# Substitutions in a nanobody against a bacterial lipoprotein

Target, a bacterial lipoprotein: MKKLFLLLLTAFIFIGCSSDDDTIYDFIGTWSGTYEGSDKGDFNFVVASDGKLTGTMHSTVKDENYVITGNVTDTGDLTGVIGTPSDGDFHGTLTREDKKGTGGWTNSVPTPTRAGTWTGAKNKQ

Starting nanobody (both chains numbered sequentially): QVQLQESGGGLVQAGGSLRLSCAASGSISSDYVVTWYRQAPGKQREWVATMVDSGKKYYASSVEGRFTLSRDNAKNTVYLQMNSLKPEDTAVYYCNLRQGRTSYWGQGTQVTVSS

Co-folded model of the target and the binder:
Amino acid sequence: MKKLFLLLLTAFIFIGCSSDDDTIYDFIGTWSGTYEGSDKGDFNFVVASDGKLTGTMHSTVKDENYVITGNVTDTGDLTGVIGTPSDGDFHGTLTREDKKGTGGWTNSVPTPTRAGTWTGAKNKQ
Amino acid sequence: QVQLQESGGGLVQAGGSLRLSCAASGSISSDYVVTWYRQAPGKQREWVATMVDSGKKYYASSVEGRFTLSRDNAKNTVYLQMNSLKPEDTAVYYCNLRQGRTSYWGQGTQVTVSS
């Protein structure tokens, strides 16, 4: 009983420093853009309120779609994968002030492994 | 099986230069990608630069124009030349080698840029 009370007091002490919880709000929503390199196309993803990212890349060269999943932090750091972790990576930075994003990607399915950059922006609404 | 050894990190003053090396040993395929990442204290790992097997190179916007990838195929080594270093470049730098669907990591090398 006393140990549970102490844990609750510790949790309440840290609530006062939770201003960072409000900063993920600026990234929540739909984002879209283009990618280029050894493949090219467009993408879109949704950032949920818990920072989880889901989306799709479309190759205009291969006429194929790839699933993107990942996470965005309250500082705008994006860490994700294309397909499974062994298939590829989708990573970068989202900027709160201009609502833009940039980064890199790799995709090993199918071979040969492709790589490049992406740029995007937060969609309206 | 591939093993990676990073080297070339250290302490340098702002405006200075360092060259990082990523040396690979083992069976290296012709379809590979080498990526440099960095991680500063309290931050998530950040993409820095990527070189594909063909020799094409891609850079994060934060380092473009200051960092340059190169390689020595005889030594199975990729280099990251870092010029005009800033305190914001302070991080542990990691080399990643991807061969198809298999990924290998080095242990990292510390870069510290003092003002």

All structures were computed, and every binding outcome is a prediction drawn from those models rather than a measurement.

## Round 1: G100T

G100T, in the binder's CDR3, was predicted to weaken binding greatly. The glycine backbone had formed a hydrogen bond with target S108, whereas the threonine variant could not be placed reliably on the target. A branched side chain may have crowded the loop or restricted a conformation open to glycine.

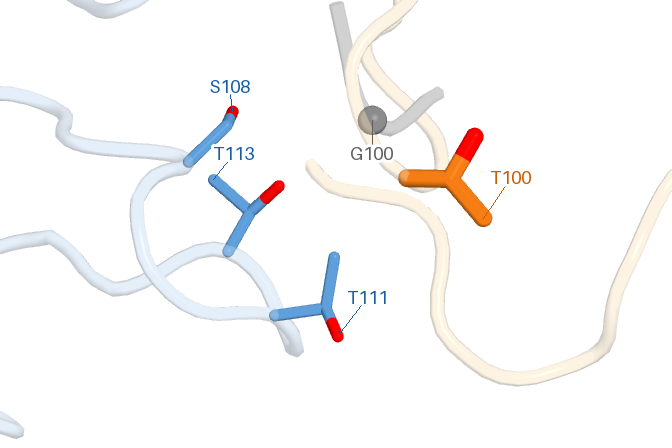
G100T near target S108, T111 and T113, with the old residue in gray, the new in orange and the target in blue. Throughout, dashed lines are the polar contacts of just the one model drawn; only those that persist from model to model count as bonds in the text.

## Round 2: K56S

The predicted effect of K56S, in CDR2, was positive. Neither lysine nor serine made lasting contact with the target, and binder R101 lost its hydrogen bond to target S86, so the contacts did not explain the gain. K56S entered the working design.

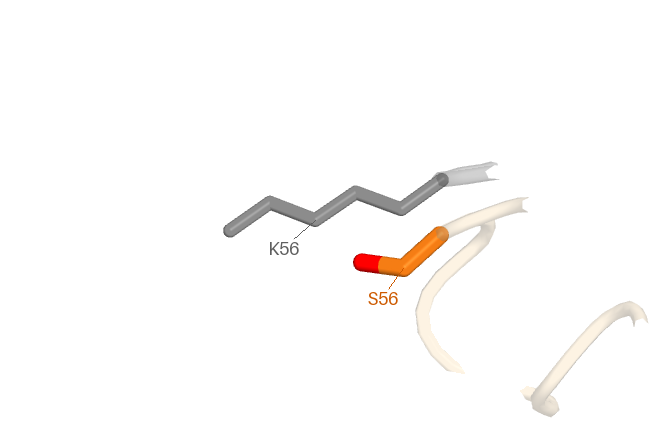
K56S, with no target residue close enough to be drawn.

## Round 3: R98N

R98N, in CDR3, came out far behind in the prediction. The arginine had formed a salt bridge with target D89, hydrogen-bonded to S86 and rested against G88 and S108. With asparagine, no dependable binding arrangement emerged. The short, neutral amide probably lacked the reach and charge to engage this acidic patch.

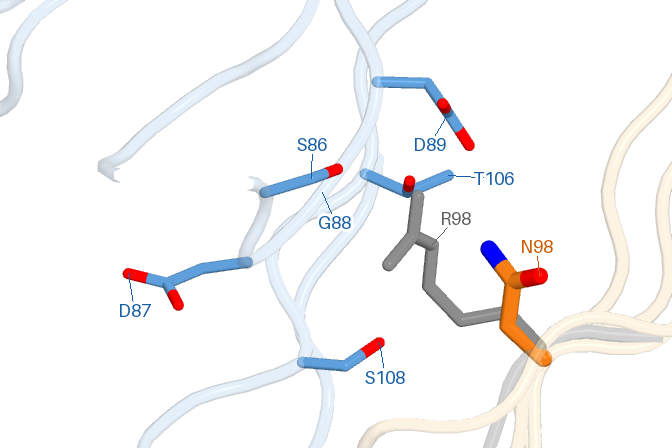
R98N laid onto the earlier pose, beside target S86, G88, D89 and S108.

## Round 4: G55E

G55E, in CDR2, left predicted binding essentially unchanged. Neither residue engaged the target. Elsewhere, binder R101 regained its hydrogen bond to target S86, while binder D31 and W47 lost some contacts. The position seemed to tolerate an acidic side chain without benefiting from it, and the working design kept glycine.

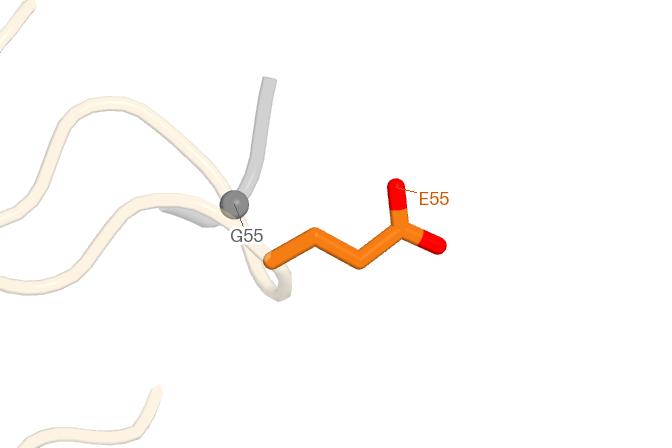
G55E, with the old binder laid onto the new pose and no target residue nearby.

## Round 5: D31E

In CDR1, D31E was computed to be strongly unfavorable. The aspartate had lain against target T111, P112 and T113 and hydrogen-bonded to T113, including its backbone. Glutamate only grazed T111 and P112, and the binder moved. Since the charge was preserved, the extra methylene probably put the carboxylate out of register with this loop.

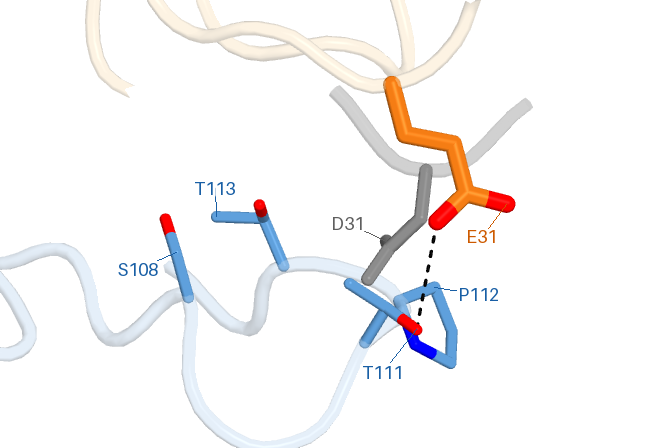
D31E beside target T111, P112 and T113.

## Round 6: V34M and V52I

Together, V34M in CDR1 and V52I in CDR2 were predicted to strengthen binding. Position 34 had no stable target contact before or after. V52 had brushed target T113 and A115, and the larger isoleucine also reached lightly to S38. Better filling of the interface or of the nanobody's own core was plausible, but neither substitution could be credited separately. Both joined the working design.

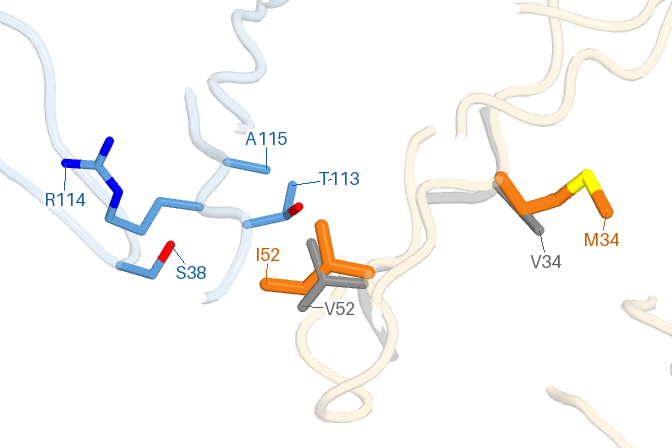
V52I and V34M, with target S38, T113, R114 and A115.

## Round 7: D31N

The predicted effect of D31N was strongly negative. Asparagine gave up the aspartate's contacts with target P112 and T113 and hydrogen-bonded to the backbone of S108 instead. The binder repositioned, and its V33 also left target T113. Taken with D31E, this suggested that the site needed both the short length of aspartate and its charged, hydrogen-bond-accepting carboxylate.

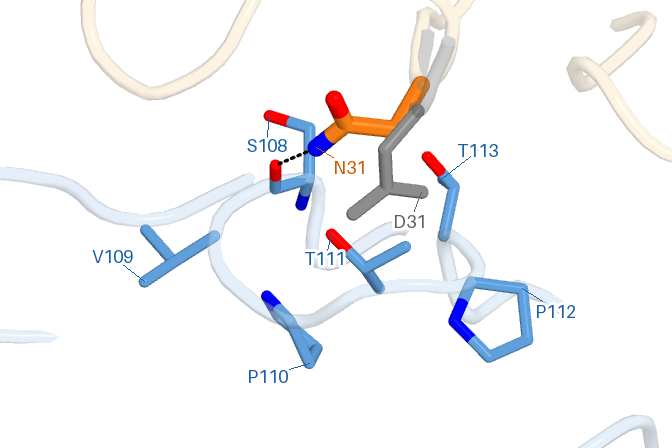
D31N beside target S108, P112 and T113.

## Round 8: V33T and Y58Q

The pairing of V33T in CDR1 with Y58Q in CDR2 came out behind in the prediction. V33 had sat against target T113, which threonine only skimmed. Y58 had covered target G37, A115 and G116 and hydrogen-bonded to the backbone of S38 and A115. In a displaced binder, glutamine instead bonded to target H91 and the backbone of W105 and G116, while binder E46 approached the like-charged target D77. The new polar contacts apparently did not compensate, though the cost could not be divided between the substitutions.

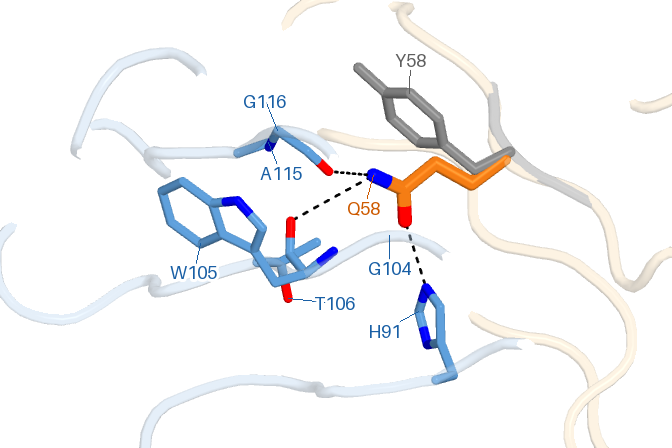
Y58Q near target H91, G104, W105 and G116, with the old binder laid onto the new pose.

## Round 9: D31P and Y58F

Combining D31P with Y58F was predicted to weaken binding sharply, and the binder settled differently. Proline made only glancing contacts along the target loop and lost the hydrogen bonds to T113. Phenylalanine still covered target G37, A115 and G116 but, lacking a hydroxyl, made no bonds to their neighboring backbone. The earlier results at position 31 made proline a likely contributor, leaving the effect of Y58F alone uncertain.

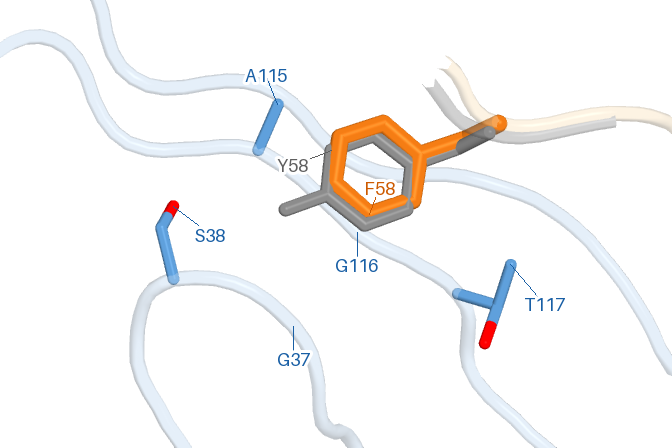
Y58F beside target G37, S38, A115, G116 and T117.

## Round 10: Y58N

On its own, Y58N was computed to be unfavorable. Asparagine lost the tyrosine's hydrogen bonds and only brushed target G104 and G116. The binder slid, again bringing its E46 near target D77. Glycine and alanine leave the target backbone exposed here, and a small amide probably could not cover it as a broad ring did.

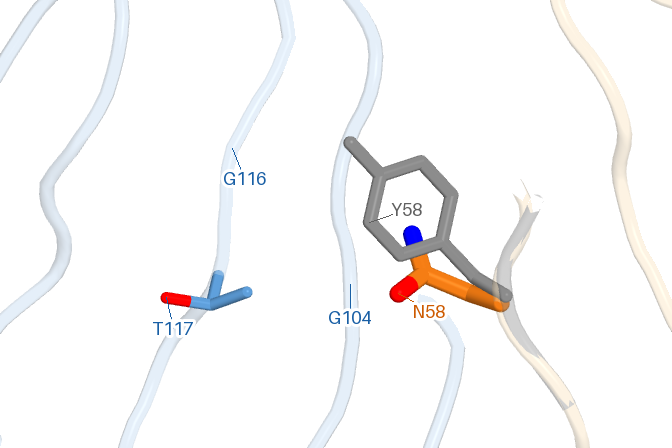
Y58N near target G104, G116 and T117, with the old binder laid onto the new pose.

## Round 11: T50Q

T50Q, in CDR2, fell far behind the working design in the prediction. Threonine had made only light contact with target T106 and A115. Glutamine gained a hydrogen bond to target D89, but binder Y58 lost its contacts with target G37 and S38, and binder E46 neared target D77. The longer side chain may have won its own bond at its neighbors' expense.

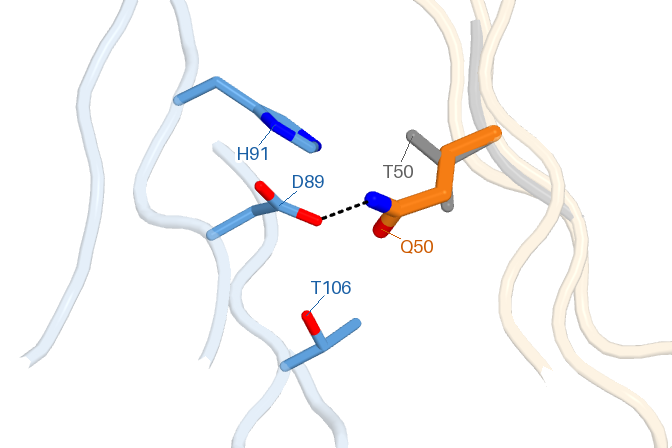
T50Q near target D89, H91 and T106, with the old binder laid onto the new pose.

## Round 12: Y58H

Y58H had a large negative predicted effect. Histidine lay against target A115, G116 and T117, but lost the contact with G37 and the hydrogen bonds to the backbone of S38 and A115. A ring alone was evidently insufficient, and tyrosine's length and hydroxyl probably mattered too. The contacts did not explain why histidine fared worse than asparagine.

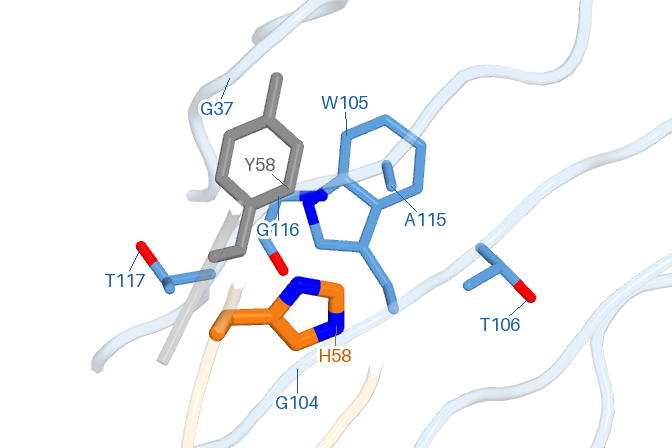
Y58H beside target G37, A115, G116 and T117.

## Round 13: V33Y and Y58N

V33Y with Y58N was computed to be highly unfavorable. Y33 kept the valine's contact with target T113 and added hydrogen bonds to D89 and T106, while N58 scarcely met the target. The binder reoriented, separating its framework Y37 and W47 from target H91 and G104, respectively. Because Y58N alone had cost less, the bulky tyrosine at 33 probably added to the loss.

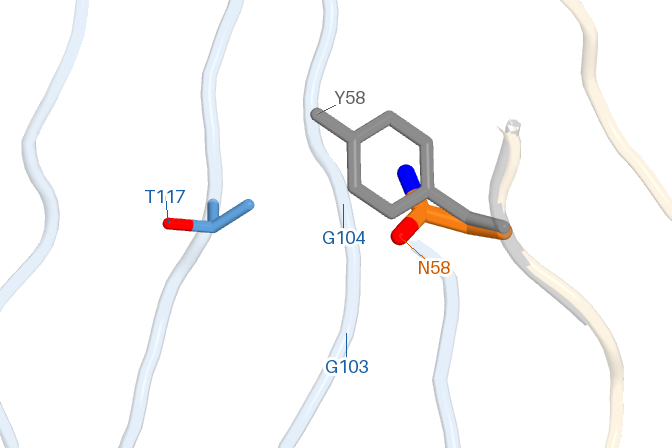
Y58N near target G103, G104 and T117, with the old binder laid onto the new pose.

## Round 14: T50D and R101I

T50D together with R101I, in CDR3, was predicted to weaken binding severely. D50 hydrogen-bonded to target H91, while I101 exchanged the arginine's salt bridge with target D87 for contact with P85. The binder moved, and its D31 lost contacts with target P112 and T113. Removing a positive charge and adding a negative one probably suited this acidic surface poorly, although neither substitution was tested alone.

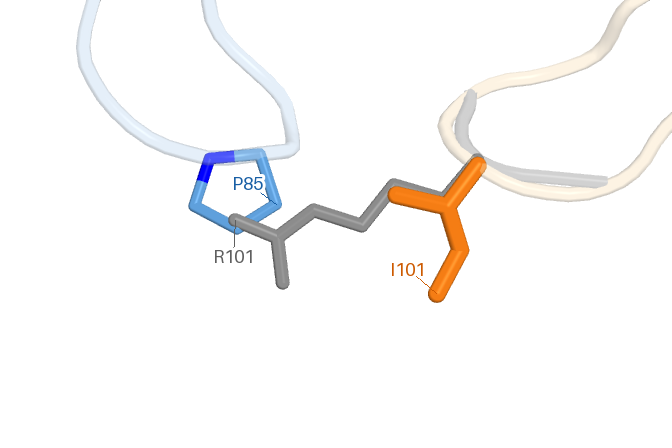
R101I near target P85, with the old binder laid onto the new pose.

## Round 15: V33H

The prediction placed V33H far behind. Histidine left the valine's partner, target T113, to contact and hydrogen-bond with T106. Binder D31 also lost part of its hold on T113. As with tyrosine, a ring at position 33 seemed too bulky, despite the polar contact it gained.

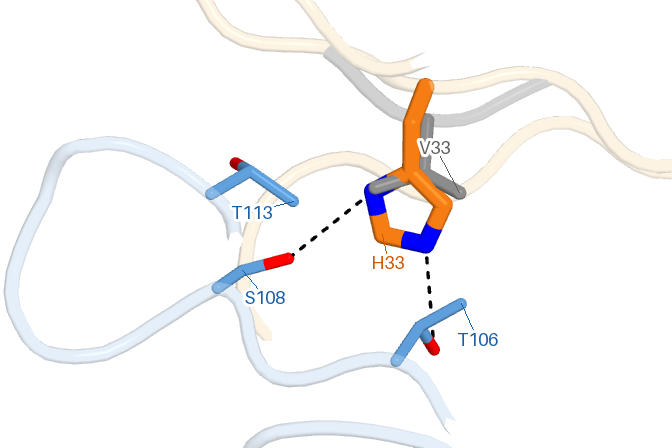
V33H beside target T106, S108 and T113.

## Round 16: T102G

T102G, in the binder's CDR3, came out ahead in the prediction. Neither residue made persistent target contact, but binder Y37 gained hydrogen bonds to target D89 and H91, and binder I52 settled against target A115. Added loop flexibility may have allowed a closer fit. T102G was carried into the working design.

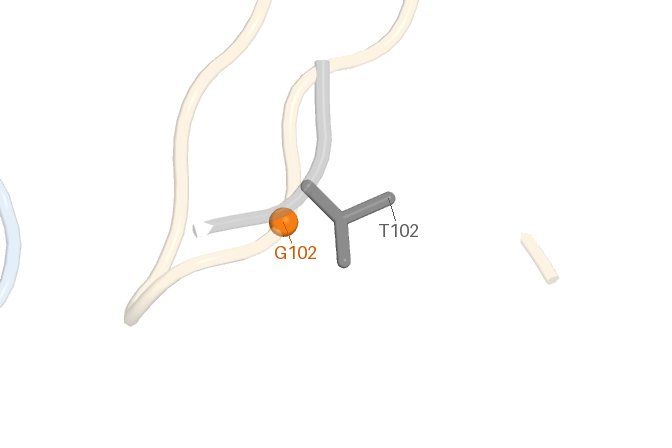
T102G, with no target residue close enough to be drawn.

## What the predictions favor against this target

The best design carried V34M, V52I, K56S and T102G. It was predicted to bind far more strongly than the starting nanobody, with a confidently modeled interface.

Final sequence: QVQLQESGGGLVQAGGSLRLSCAASGSISSDYVMTWYRQAPGKQREWVATMIDSGSKYYASSVEGRFTLSRDNAKNTVYLQMNSLKPEDTAVYYCNLRQGRGSYWGQGTQVTVSS

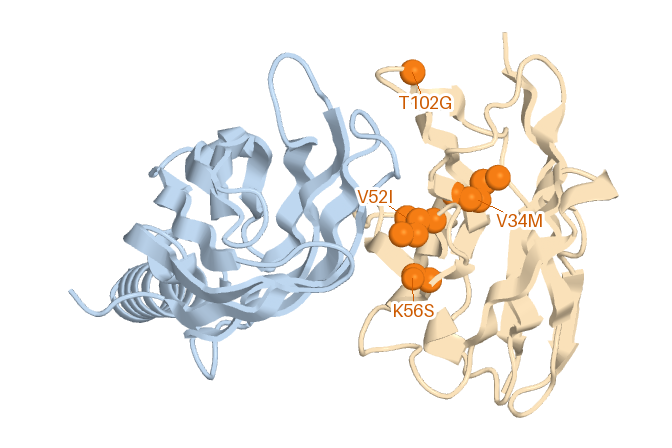
The final complex, with the target in pale blue, the binder in pale orange and the side chains that differ from the start as orange spheres.

The predictions favored aspartate at binder position 31 and compact valine at 33, both against the target loop around T113. They favored tyrosine at 58, covering target G37, A115 and G116 and bonding to the backbone of S38. In CDR3, they favored a long, positive R98 facing target D89 and a glycine at 100 bonding to target S108. R101, facing target D87, also appeared worth keeping, on less direct evidence. Binder Y37, Q44 and W47 completed the interface on the target strands around D77, H91 and G104, but were never varied.

The predicted gains came from positions with little or no initial target contact, although such positions were not always tolerant, as binder T50 showed. The models argued against even conservative changes at 31, rings at 33, shorter side chains at 58 and glutamine at 50. They also cautioned against poses that brought binder E46 toward target D77, and against buying a new hydrogen bond at the cost of established contacts.